# A nanobody against an N-acetyltransferase domain-containing protein

The target was an N-acetyltransferase domain-containing protein: MSWLPDDFVHPVSVPVPGTSLRLRPIREADTALDYPAVMGSRERLWEIFGPAWAWPGETMTYEEDRIDLLRHEKEIAAHQSFNYALLDQEETALFGCVYIDPPERTGSDGEISWWVVDDLAGGEVERALDAFVPQWIAADWPFQRPRYLGRDITWQDWLALPRATP

The starting nanobody, numbered sequentially along its chain, was: QVQLQESGGGLVQAGGSLRLSCAASGFTFRNYAMGWYRQAPGKEREFVAWILPSGSTYYADSVKGRFTISRDNAKNTVYLQMNSLKPEDTAVYYCARGGVGRGRDGIYWGQGTQVTVSS

Here is the predicted structure of the unmutated complex.
């Protein structure tokens, strides 16, 4: 039925060790931070997510991003999926996102992916996030067989897996 | 309403070529990523190629160097030129229009065209 226990309470403020950044659930009101982060990193993000999600589109507007963030906010509240914004302490900029989704493919009970903005790609912040996310999932999330898309399986190989039974 | 109509599928010998076309209507074609996916018998639908409004292209590793995606914005049409075909390329090929948000729910699909590659 539900991919999460009925009594599960998702984390709402998660410091990322080794950085000055933290994760919290994204909100519609974050569009002013999210849009420039996504579009400023658009080409590299398309290489990562384009095959699976056809996102971020070259012509995506601010309003389209706002509608997308509103969907994320509603789904987080309903425990249907999760999008965590990577923010500085004063929330003046968005540096990336972590996605935690119900499995679309067999062999896992949670599908996790993440990105950082172009300025941080390949650097210390991304390495810290790469080390932290699996630890965070193991500590705070109920998954027994998490799958890390783009990390422990390529996006292309994930797309080839059988779909999970609804 | 969005409409995607594929054509150009058929039977071809291994090593041969086919060109698929997808005529699109019901949206501003030049603004959207257009692509191709395929579904082989008994397998899940898999990514083949995308072409963006800018003309930038992306390919699955299994088809790089053999397949070329292109678009004609004046005709609202996306093409897939398939060369050096292998039996493993046998599948129903679906035209795809990209979505507007993150997540798979934004992709619109055509009805598909069969490609069969005989050995």

All structures and outcomes described here were predicted by computer, not measured.

## CDR2 and the base of CDR3

The first step, Ser54Ile in CDR2, was expected to hurt. Ser54 had hydrogen-bonded to target Glu58 through both backbone and side chain. The variant could not be placed reliably, but isoleucine lacks the hydroxyl that suited this acidic neighbour. The starting nanobody remained the template, the best design so far and the basis for the next mutation.

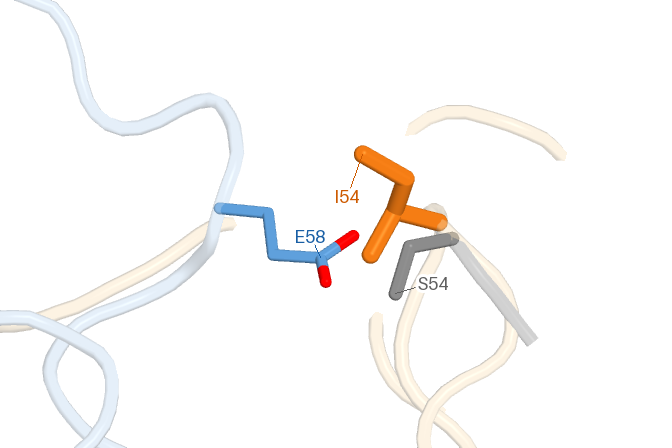
Ser54Ile is overlaid on the earlier pose beside target Glu58, with the old side chain gray, the new one orange and target residues blue. In every panel, a dashed line is a polar contact in that particular model; the text counts only contacts that most of the models share.

Gly98Leu, at the base of CDR3, ranked far lower than the template. The glycine had only grazed target Ala54. No trustworthy complex emerged with leucine, perhaps because the loop needed glycine's small size or flexibility here.

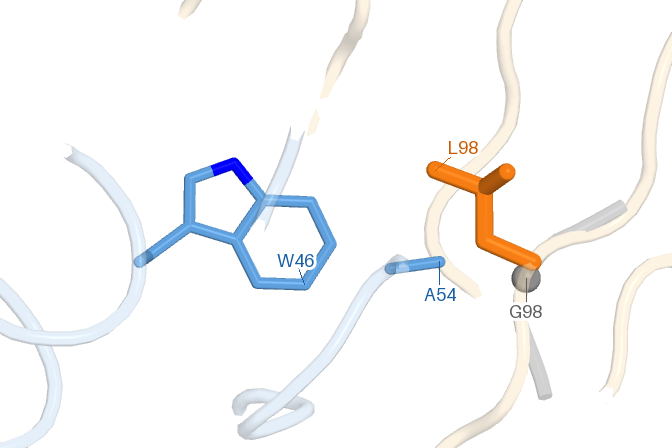
Gly98Leu is laid onto the earlier pose near target Trp46 and Ala54.

With Trp50Tyr in CDR2, the modelled interface deteriorated. The binder's tryptophan had rested against target Trp46 and Ala54 and hydrogen-bonded to the backbone of target Gly50. The variant's placement was uncertain, and a smaller ring with a differently positioned donor probably could not fill both roles.

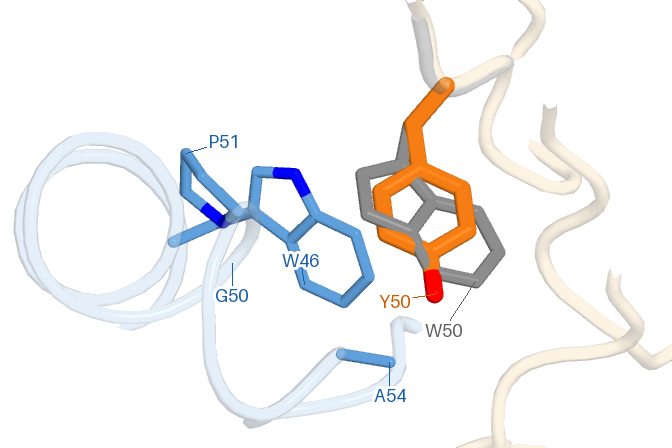
Trp50Tyr is superimposed on the earlier pose with target Trp46, Gly50, Pro51 and Ala54.

Nearby, Leu52Lys was predicted to be damaging. Leu52 had lain against target Trp46 and Glu58. Although lysine might in principle pair with the glutamate, no convincing arrangement appeared, suggesting that compact nonpolar packing mattered more.

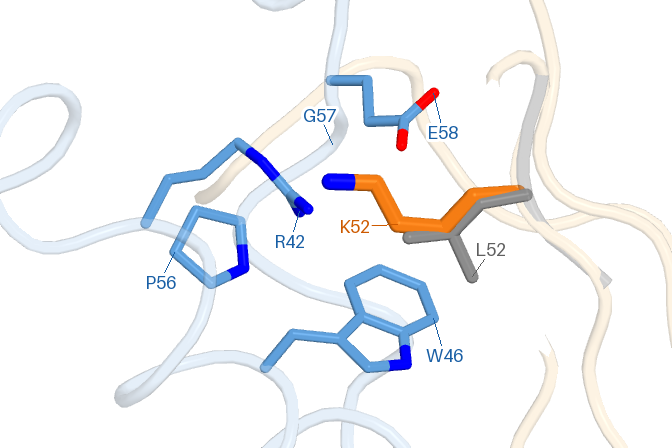
Leu52Lys is set on the earlier pose among target Arg42, Trp46 and Glu58.

## Along the CDR3 loop

Gly101Leu ranked higher and became the new template. Glycine had made only glancing contact with target Trp53, Trp55 and Asp68, whereas leucine packed against Asp68. The added side chain plausibly covered more surface, and may also have restricted the loop's movement.

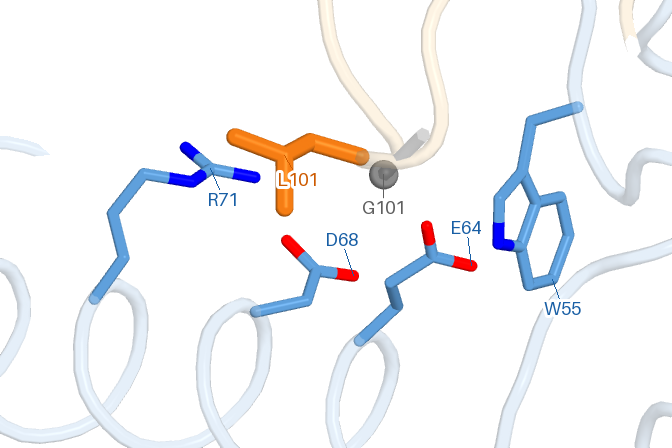
Gly101Leu is shown with target Trp55, Glu64, Asp68 and Arg71.

Adding Gly106Asn improved the modelled interface greatly, and this mutation was also carried forward. Neither residue made steady contact with the target. Elsewhere, binder Asp105 gained a salt bridge to target Arg163, while binder Ile107 lost its packing against target Trp53. The benefit therefore seemed indirect, possibly a change in loop shape.

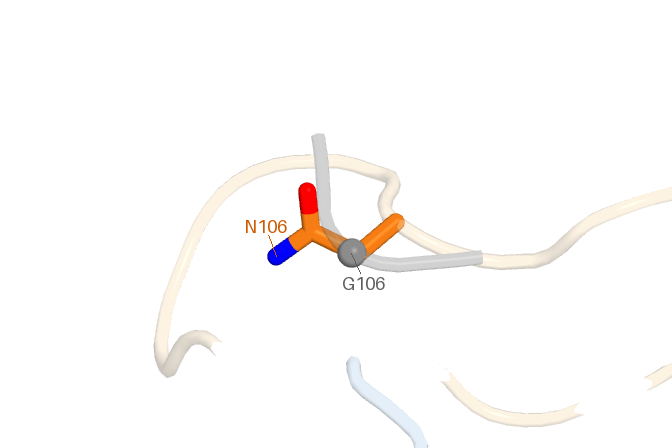
Gly106Asn appears with no target residue close enough to draw.

## Contacts made by the three loops

The next step paired Leu52Phe in CDR2 with Arg102Ser in CDR3 and was expected to hurt badly. Arg102 had formed salt bridges with target Asp34, Asp65 and Asp68 while lying against target Trp53, Trp55, His72 and Tyr99. Serine offers neither that charge nor that reach, but with both mutations present and no dependable complex, the blame could not be apportioned.

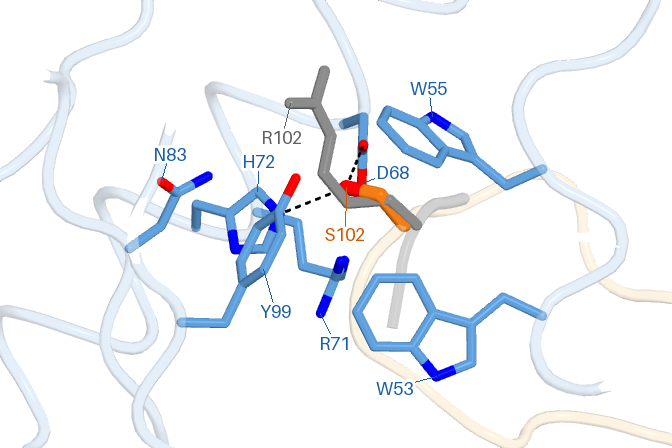
Arg102Ser is shown among target Trp53, Trp55, Asp68, His72 and Tyr99.

Leu52Tyr alone ranked far below the template. Its binding geometry was unresolved, but a broad, rigid ring may have fitted poorly where leucine had met target Trp46 and Glu58. Together with the lysine result, this suggested a need for both modest size and nonpolar character.

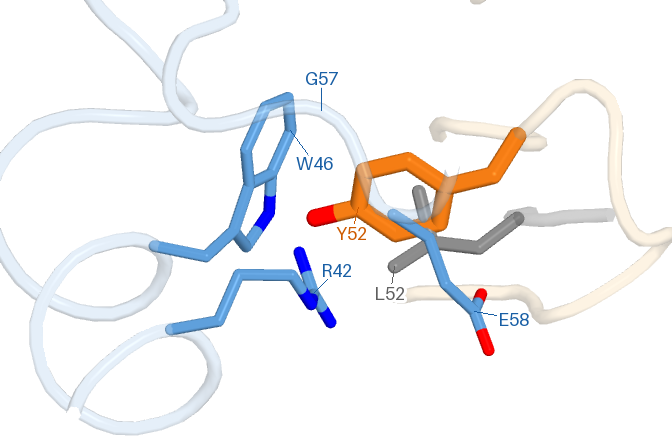
Leu52Tyr appears beside target Arg42, Trp46, Gly57 and Glu58.

Pro53Asn in CDR2 and Val100Asn in CDR3 were jointly predicted to be damaging. Asn53 exchanged proline's packing against target Glu58 and Thr59 for a backbone hydrogen bond to Glu58. Asn100 touched target Met60 and hydrogen-bonded to target Glu64, against which valine had packed. Salt bridges from binder Arg104 and Asp105 to target Glu75 and Arg163, respectively, disappeared, as did Arg104's closeness to the like-charged target Arg71. The new polar contacts apparently did not repay the losses.

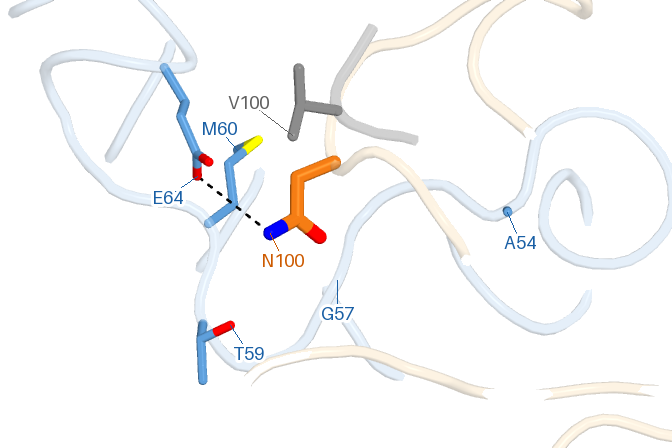
Val100Asn is drawn with target Thr59, Met60 and Glu64.

The modelled interface deteriorated sharply with Tyr58Phe in CDR2. Both rings lay against target Trp46 and Glu47, so the contacts did not explain why removing the hydroxyl cost so much.

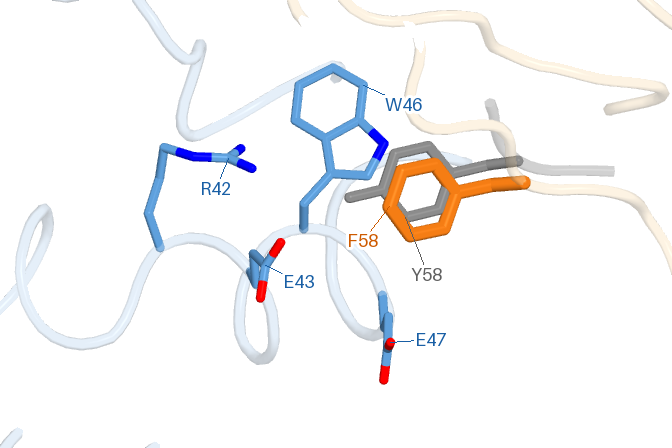
Tyr58Phe is shown beside target Arg42, Glu43, Trp46 and Glu47.

Ile107Tyr, late in CDR3, was predicted to be very damaging. Isoleucine had rested on target Ala54. The variant found no reliable position, possibly because the longer aromatic side chain crowded this spot.

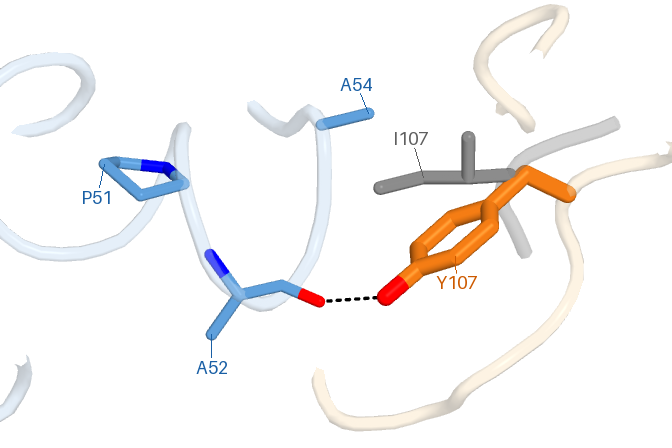
Ile107Tyr appears with target Pro51, Ala52 and Ala54.

Combining Ala33Val in CDR1 with Leu52Tyr in CDR2 gave a design that ranked far lower. Both original residues had touched target Trp46, and the new complex could not be modelled with confidence. Since Leu52Tyr had already fared badly alone, this step revealed little about valine.

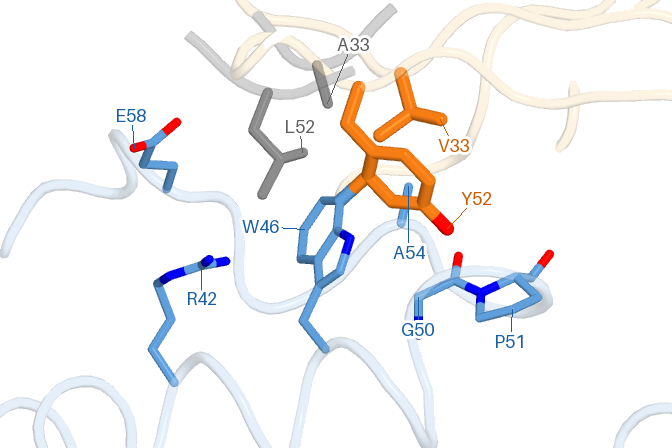
Ala33Val and Leu52Tyr are shown with target Trp46, Ala54 and Glu58.

Ser56Arg in CDR2 was expected to hurt. Serine had scarcely reached target Glu58, while arginine formed salt bridges with target Glu43 and Glu47. These gains left the outcome unexplained, although surface ion pairs often fail to repay the cost of displacing water and immobilizing a long side chain.

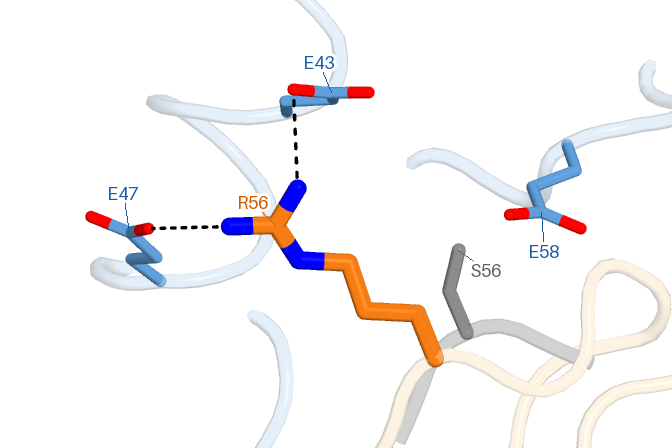
Ser56Arg is drawn near target Glu43, Glu47 and Glu58.

## The CDR3 tip and its neighbours

Arg102Trp ranked far lower than the template. Tryptophan kept the packing against target Trp53, Trp55, His72 and Tyr99, along with the backbone hydrogen bonds to target Asp68 and Arg71. It lost the salt bridges to target Asp34, Asp65 and Asp68 and the hydrogen bond to Tyr99. Filling this aromatic pocket thus seemed insufficient without a positive charge to complement its aspartates.

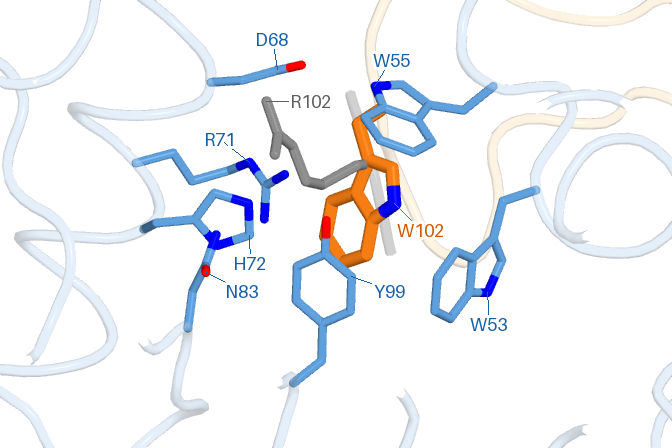
Arg102Trp is shown among target Trp53, Trp55, Asp68, Arg71, His72 and Tyr99.

Val100Phe with Arg104Ser was predicted to be advantageous, and both entered the template. Phenylalanine kept valine's contact with target Glu64 and extended to target Met60, whose flexible, sulfur-containing side chain suits an aromatic ring. Binder Arg104 had paired with target Glu75 but sat near the positive target Arg71; serine instead hydrogen-bonded to target Glu104.

The rest of the loop adjusted too. Binder Asn106 gained hydrogen bonds to the backbone of target Trp53 and Ala54, and binder Ile107 regained contact with Trp53, while binder Asp105 lost its bridge to target Arg163. Broader packing and reduced repulsion may both have contributed, as neither mutation was tried alone.

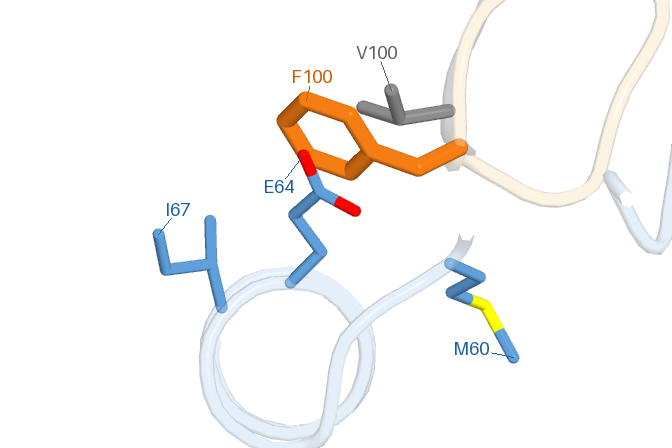
Val100Phe appears beside target Met60, Glu64 and Ile67.

## The hydroxyl groups of CDR2

When Ser54Thr and Tyr58Phe were made together on this template, the modelled interface deteriorated greatly. Threonine preserved serine's hydrogen bonds to target Glu58 and added packing there, while phenylalanine still lay against target Trp46 and Glu47. However, binder Pro53 lost contact with target Thr59, and binder Asn106 lost its bonds to the target backbone. Given its earlier result, Tyr58Phe could have accounted for the decline, leaving threonine's effect unknown.

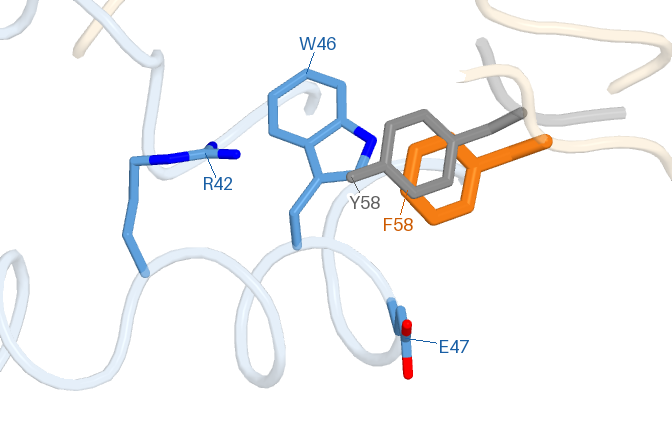
Tyr58Phe is drawn with target Arg42, Trp46 and Glu47.

## The whole interface

The best design carried Val100Phe, Gly101Leu, Arg104Ser and Gly106Asn. It ranked far higher than the starting nanobody, and its interface was predicted with confidence.

Its sequence was: QVQLQESGGGLVQAGGSLRLSCAASGFTFRNYAMGWYRQAPGKEREFVAWILPSGSTYYADSVKGRFTISRDNAKNTVYLQMNSLKPEDTAVYYCARGGFLRGSDNIYWGQGTQVTVSS

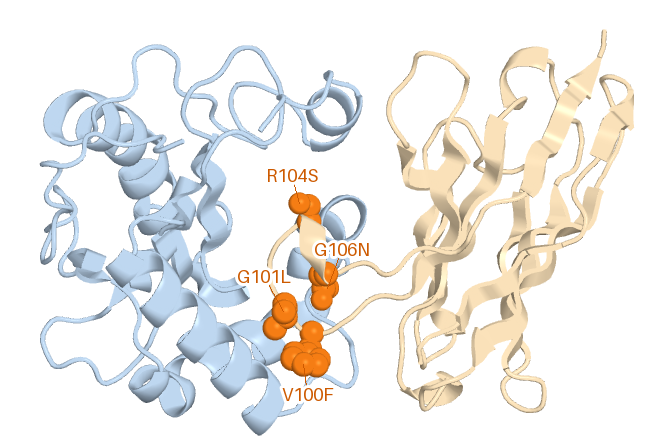
The final complex is shown with the target pale blue, the binder pale orange and side chains that differ from the start as orange spheres.

The predictions favored a binder anchored by Arg102, which supplied both length and positive charge to the target's acidic, aromatic pocket. Around target Trp46 and Glu58, they favored the original CDR2: tryptophan at 50, a compact nonpolar leucine at 52, a hydrogen-bonding serine at 54 and tyrosine, with its hydroxyl, at 58. Framework contacts, from binder Tyr37 and Phe47 to target Pro51 and from binder Glu44 to target Arg163, were also present but were never varied.

The predicted gains lay around the anchor in CDR3: leucine at 101, asparagine at 106, and phenylalanine at 100 combined with serine at 104. The changes to avoid, on these predictions, were added bulk at 98 or 107, a charged or aromatic residue at 52, arginine at 56, and loss of the hydroxyls at 54 and 58 or the charge at 102.